# Editing a nanobody against a Litorimonas diphosphokinase

The site posed a problem of mixed chemistry: a binder had to cover leucine, valine and tryptophan side chains while accommodating the charged and polar groups between them. This largely helical surface belonged to 2-amino-4-hydroxy-6-hydroxymethyldihydropteridine diphosphokinase from Litorimonas. All structures and binding outcomes here were computed, and none was measured experimentally.

Target sequence: MNKKMNVAYIALGGNLSNPETTFCQAVAEMRRSEIEIIGVSSLWHSPAWPPELGHPDYVNAALKVETSLTAKNLLSRLHALEALLGRKRSVLNAPRALDLDIIDFAGEVEVNSPILPHPRAHLRAFVLLPIWEIESTWTHPTLHKTSVELLSELPSEDVLDHAVIKRHWLDS

Starting nanobody: QVQLVESGGGLVQAGGSLRLSCAASGFTFSILVEAWYRQAPGKEREWVAAIWSSDGKIKYADSVKGRFTISRDNAKNTVYLQMNSLKPEDTAVYYCYVLSRDNYWGQGTQVTVSA

Residues were numbered sequentially along each chain, without an antibody numbering scheme. Each candidate was made from the template, the best design up to that point, and compared with it. Edits were always in the binder.

## p.Ala50Gln + p.Trp52Leu

In CDR2, Ala50 grazed target Ser156, while Trp52 packed against target Leu151, Ser152 and Val159. The candidate was predicted to bind far worse and was dropped. No reliable pose emerged. Losing the broad indole ring and crowding a small position were both plausible causes.

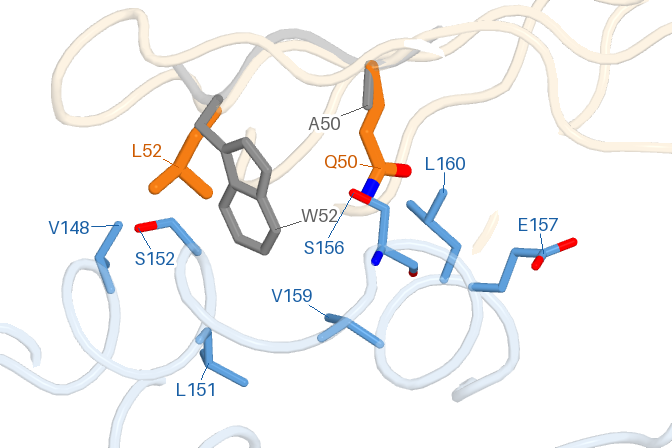
Close-up of p.Ala50Gln + p.Trp52Leu laid onto the template's pose near target Leu151, Ser152, Ser156 and Val159, with old side chains gray, new ones orange and target residues blue. Throughout, dashed lines are the polar contacts of just the one model drawn; the description keeps to bonds found in a majority of the models.

## p.Leu99Val + p.Ser100Asp

Leu99 in CDR3 lightly touched target Trp44, Leu129, Val159, Leu160 and His162, and Ser100 brushed target Trp44 and Trp132. Predicted binding was far worse, so the template stayed. The pose was again uncertain, though a shorter side chain and a new charge may both have suited this mostly nonpolar patch poorly.

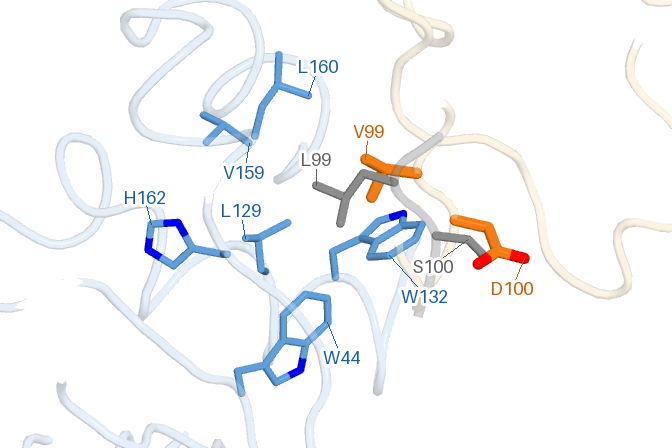
Close-up of p.Leu99Val + p.Ser100Asp with target Trp44, Leu129, Trp132 and Leu160.

## p.Tyr97Phe + p.Ser100Gly

Tyr97 in CDR3 packed on target Leu160 and hydrogen-bonded to its backbone, while Ser100 skimmed the two target tryptophans. This pair was predicted to bind worse and was set aside. Phe97 kept the packing but lacked the hydroxyl for the bond. Binder Phe29 and Asp55 also lost contacts, although Asn103 gained a backbone bond to target His162. The missing hydroxyl or a looser glycine loop could have been responsible.

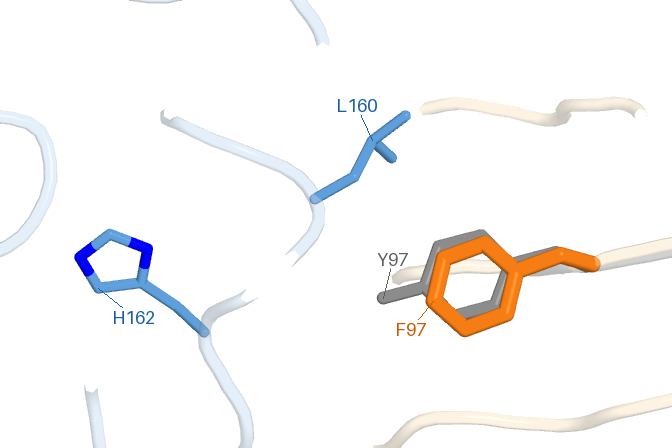
Close-up of p.Tyr97Phe with target Leu160 and His162.

## p.Ser54Glu

Ser54 in CDR2 rested against target Val148. With glutamate there, the nanobody was predicted to bind better, and it became the template. Glu54 kept that packing and added a hydrogen bond to target Thr146, probably because its longer side chain reached a partner that serine could not.

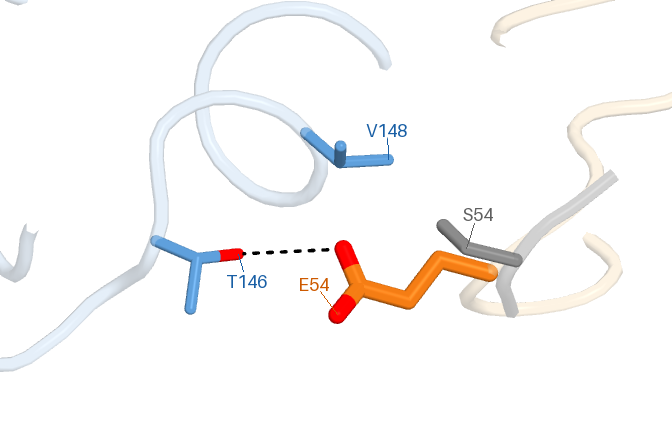
Close-up of p.Ser54Glu with target Thr146 and Val148.

## p.Val33Leu + p.Asp102Gly

Val33 in CDR1 packed on target Leu160, and Asp102 in CDR3 formed a salt bridge with target Arg167. The candidate was predicted to bind far worse and was not kept. Leu33 still met Leu160, but Gly102 only grazed target Val164. Despite some new contacts elsewhere, binder Tyr37 left Leu160 and Lys59 lost its bonds to the target backbone. Crowding by leucine was one possible cause, inseparable here from the glycine's effect.

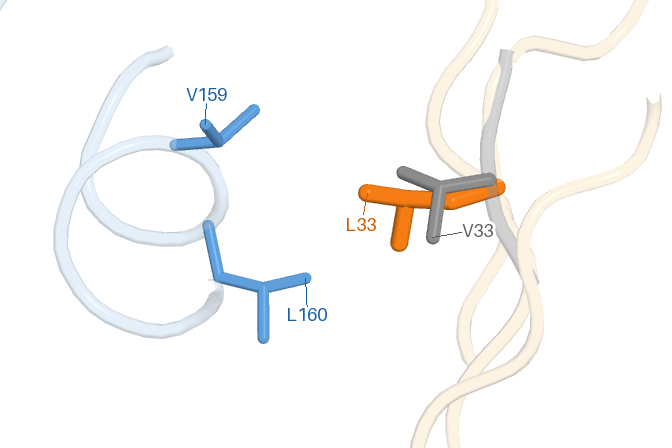
Close-up of p.Val33Leu with target Val159 and Leu160.

## p.Glu54Gln

Binder Glu54 hydrogen-bonded to target Thr146 and packed on target Val148. Its amide counterpart was predicted to bind worse, so glutamate stayed. Gln54 retained only the packing. Since the two side chains were similar in length, the carboxylate, a stronger hydrogen-bond acceptor, seemed to matter beyond reach alone.

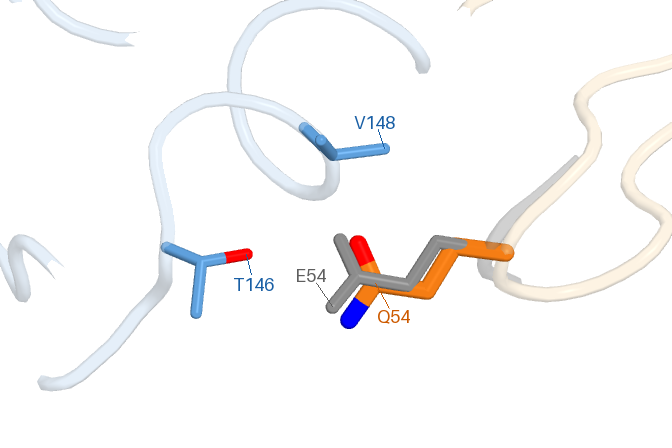
Close-up of p.Glu54Gln with target Thr146 and Val148.

## p.Ile31Tyr

Ile31 in CDR1 made only glancing contact with target Trp132. Tyrosine gave far worse predicted binding and was discarded. It found no stable partner, and binder Phe29 came away from target Trp132 and Glu133. The bulky ring may have rearranged CDR1, at a cost that new backbone bonds from binder Asn103 did not repay.

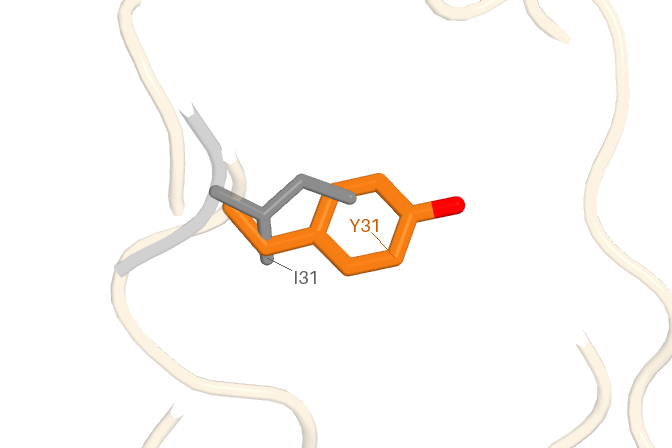
Close-up of p.Ile31Tyr, with no target residue near enough to be drawn.

## p.Asp55Ile

Asp55 in CDR2 hydrogen-bonded to target Ser152. The isoleucine candidate was predicted to bind better and took over as the template. Ile55 packed against target Val148 and Glu149, while binder Lys57 switched its hydrogen bond to the backbone of Ser152. Nonpolar packing, and the removal of a negative charge near Glu149, probably outweighed the lost bond.

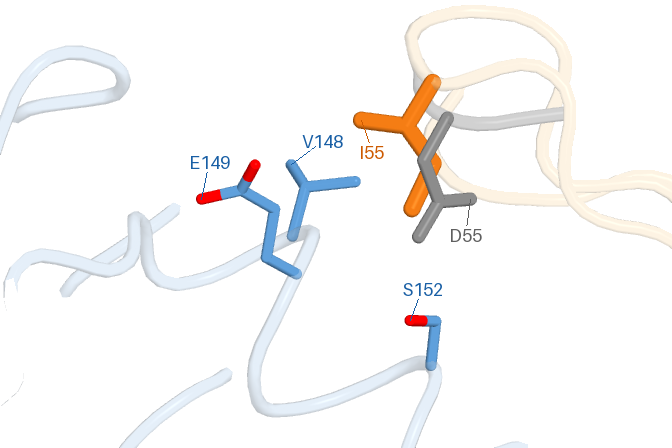
Close-up of p.Asp55Ile with target Val148, Glu149 and Ser152.

## p.Phe29Leu + p.Leu32Met

In CDR1, Phe29 lay against target Trp132 and Glu133, and Leu32 against target Trp132, Val148 and Leu151. Together the edits were predicted to bind worse, leaving the template unchanged. Met32 preserved all of leucine's partners, whereas Leu29 held none steadily. That suggested the missing aromatic ring as the cause, though neither edit was tried alone.

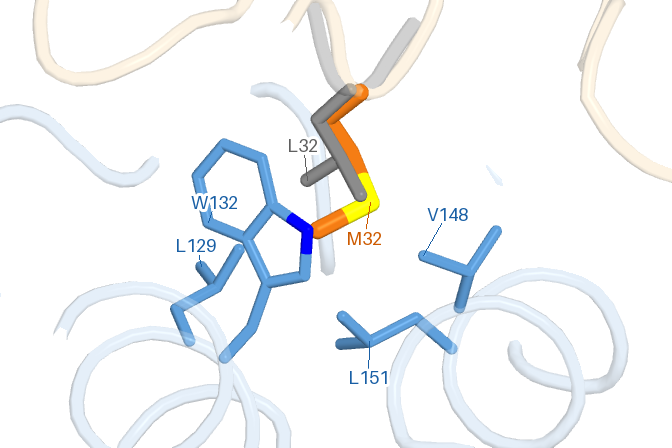
Close-up of p.Leu32Met with target Trp132, Val148 and Leu151.

## p.Lys59Arg + p.Asn103Asp

Lys59 in CDR2 hydrogen-bonded to the backbone of target Ser152 and Leu154. Asn103 in CDR3 bonded to the backbone of target His162 and packed on target Ala163. Binding was predicted to be worse, and the pair was dropped. Both new residues merely brushed the target, and binder Trp47 lost target Leu160. Arginine may have fitted lysine's space poorly, and aspartate could not donate a side-chain hydrogen bond as asparagine could.

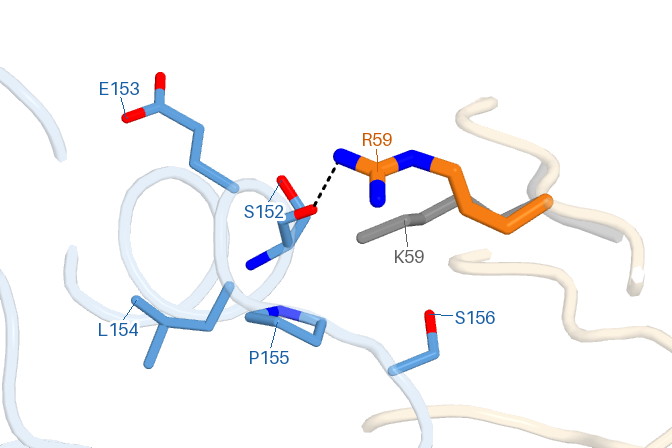
Close-up of p.Lys59Arg with target Ser152, Leu154 and Ser156.

## p.Ser30Asp + p.Leu99Ser

Ser30 in CDR1 grazed target Trp132, while Leu99 now packed on target Trp44 and Leu160. This candidate was predicted to bind far worse and went no further. Asp30 still grazed Trp132, but Ser99 made no lasting contact, and binder Trp47 left target Glu157 and Leu160. Lost hydrophobic packing at position 99 was the likelier, though unisolated, cause.

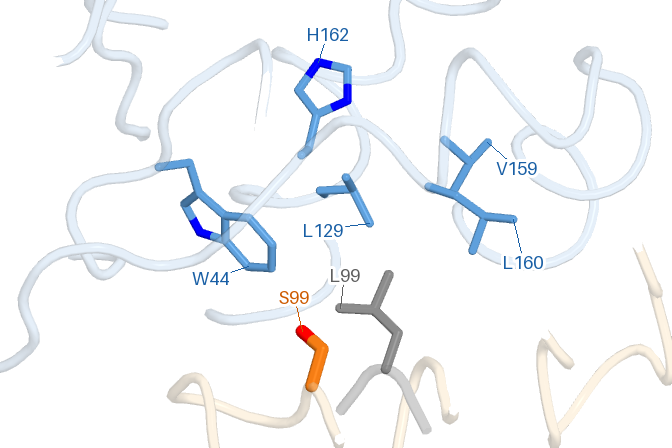
Close-up of p.Leu99Ser with target Trp44, Leu129, Val159 and Leu160.

## p.Leu32Glu

Binder Leu32 sat against target Trp132, Val148 and Leu151. Glutamate was predicted to bind far worse, so leucine remained. Glu32 kept only Trp132, and binder Phe29 and Trp47 lost packing, despite gains elsewhere. Stripping water from a carboxylate among nonpolar side chains was probably too costly.

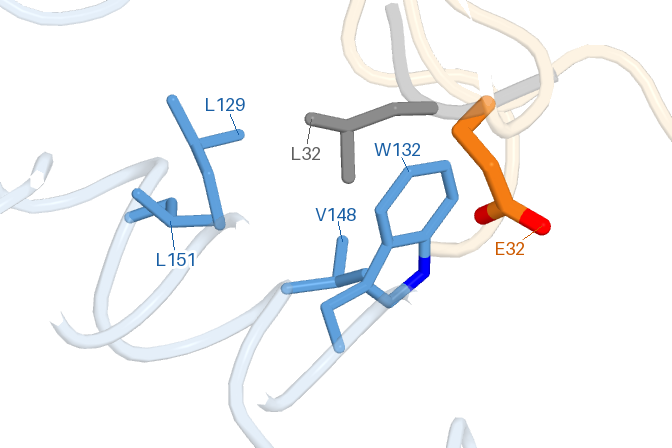
Close-up of p.Leu32Glu with target Trp132, Val148 and Leu151.

## p.Ile31Val + p.Asp102Gly

Binder Ile31 lightly touched target Trp132, and Asp102 was salt-bridged to target Arg167. The combination was predicted to bind better and became the template. Val31 touched Trp132 just as lightly, and Gly102 gave up the bridge. However, the backbone of binder Arg101 now bonded to Arg167, and binder Asn103 bonded to the backbone of target Val164. Glycine may have let CDR3 settle closer, but credit belonged to the pair. The result also cast suspicion on Leu33 in the earlier Gly102 candidate.

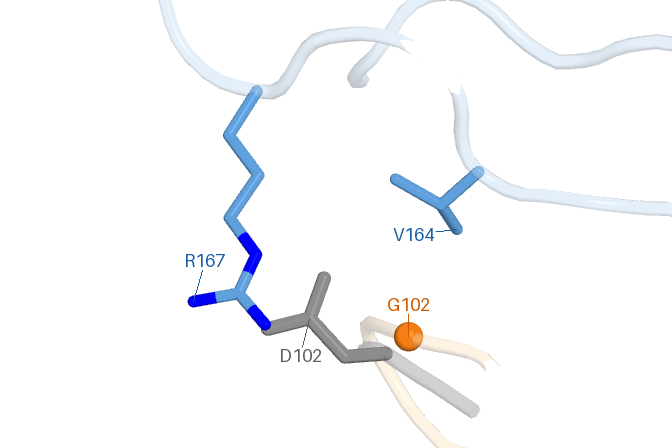
Close-up of p.Asp102Gly with target Val164 and Arg167.

## p.Val33Met

Binder Val33 packed on target Leu160. The methionine version was predicted to bind worse and was not adopted. Met33 additionally reached target Val159, but binder Leu99 lost that residue, Tyr97 lost its bond to Leu160, and Trp47 left target Glu157. The longer side chain seemed to gain contact at its neighbors' expense.

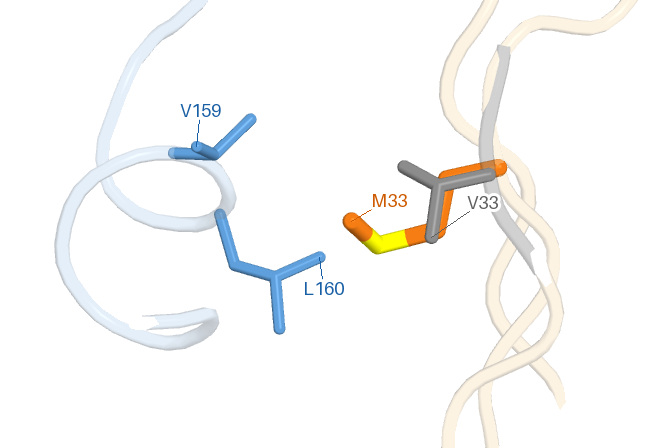
Close-up of p.Val33Met with target Val159 and Leu160.

## p.Val33Tyr

The same valine, resting on target Leu160, was next changed to tyrosine. Predicted binding was far worse, and valine stayed. Tyr33 still met Leu160, but binder Trp47 lost its packing on target Ser156, Glu157 and Leu160. Every larger residue tried here had disturbed other contacts, suggesting limited room.

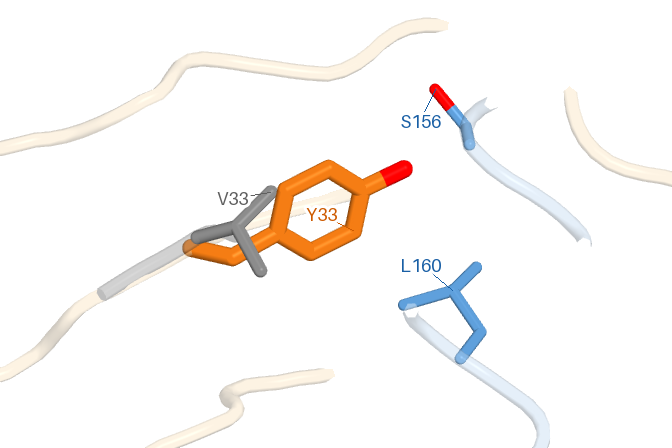
Close-up of p.Val33Tyr with target Ser156 and Leu160.

## p.Ile55Tyr + p.Tyr104Trp

Binder Ile55 packed on target Val148 and Glu149, and Tyr104 in CDR3 hydrogen-bonded to target Arg167. The candidate was predicted to bind far worse and was set aside. Tyr55 packed on and bonded to Glu149 but left Val148, while Trp104, lacking a hydroxyl, only skimmed Arg167. Either loss could have outweighed the new bond.

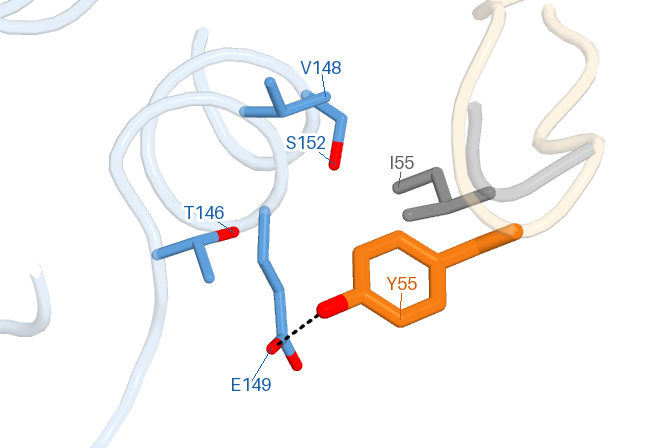
Close-up of p.Ile55Tyr with target Val148, Glu149 and Ser152.

## p.Leu99Pro

Binder Leu99 packed against target Trp44, Val159 and Leu160. Proline was predicted to bind far worse and was discarded. Pro99 retained only Leu160, binder Phe29 lost its packing, and binder Arg101 no longer packed on target Glu133. Like valine and serine, proline probably lacked leucine's reach, and it may also have bent the loop.

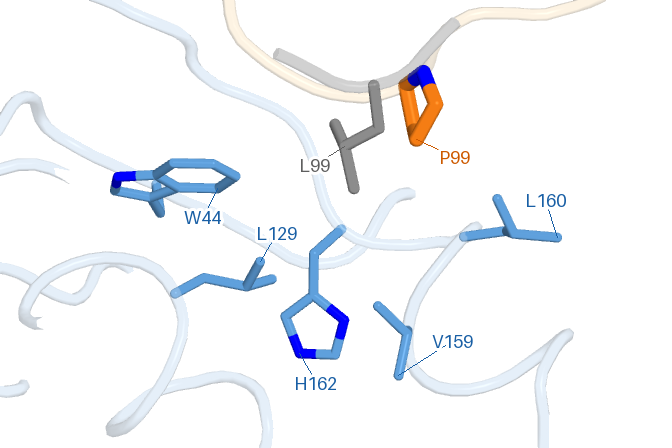
Close-up of p.Leu99Pro with target Trp44, Val159 and Leu160.

## p.Ser100Ile

Binder Ser100 lay at the edge of target Trp44, Trp132 and Val164. With isoleucine, the nanobody was predicted to bind far worse, so serine remained. Ile100 only grazed the tryptophans, while binder Phe29 lost its packing and Leu99 left target Val159. Since candidates carrying aspartate or glycine had also fared worse, serine may have supported the loop's shape, a role its faint contacts could not establish.

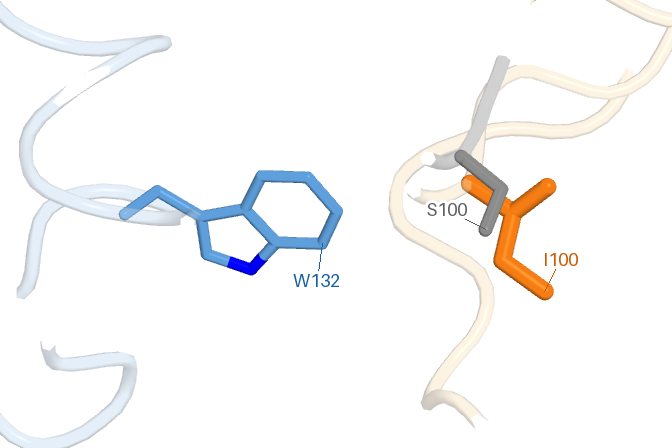
Close-up of p.Ser100Ile with target Trp132.

## The final design and what the target wanted

The best design carried p.Ile31Val + p.Ser54Glu + p.Asp55Ile + p.Asp102Gly. It was predicted to bind far better than the starting nanobody, with a confidently modelled interface.

Final nanobody: QVQLVESGGGLVQAGGSLRLSCAASGFTFSVLVEAWYRQAPGKEREWVAAIWSEIGKIKYADSVKGRFTISRDNAKNTVYLQMNSLKPEDTAVYYCYVLSRGNYWGQGTQVTVSA

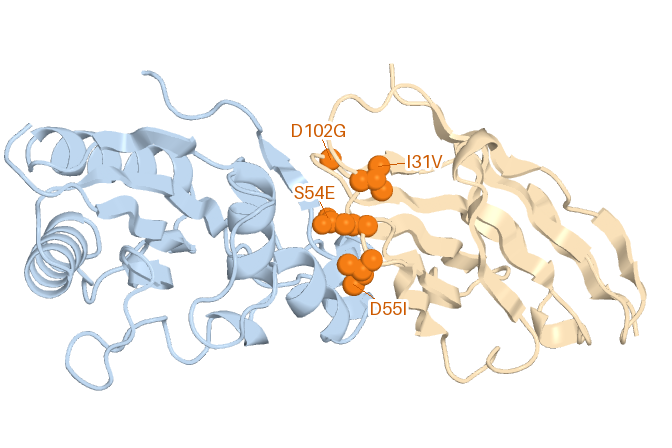
The whole final complex, with the target pale blue, the binder pale orange and side chains that differ from the start as orange spheres.

The predictions favored closely fitted hydrophobic packing. Target Leu160 was surrounded by binder Val33, Ala35, Tyr37, Trp47, Tyr97 and Leu99, with a compact side chain preferred at position 33 and leucine's reach at 99. Binder Phe29, Leu32 and Trp52 covered the stretch from target Trp132 to Leu151 and Val159, though the evidence for both aromatic rings came from paired edits. Beside target Val148, the preference was for glutamate at binder position 54 and branched, nonpolar isoleucine at 55, although Glu54's bond to target Thr146 was absent from the final model.

The favored polar contacts often went to the target's backbone, from binder Lys57, Lys59, Tyr97 and Asn103. Binder Arg101 formed a salt bridge with target Glu133 and joined Tyr104 in bonding to target Arg167. The salt bridge from position 102 was dispensable when glycine came with Val31.

The predictions argued against bulk at binder positions 31, 33 and 100, a negative charge at 32, and shorter side chains at 99. Worse candidates repeatedly loosened binder Phe29 or Trp47, so a new contact counted for little when it displaced established packing.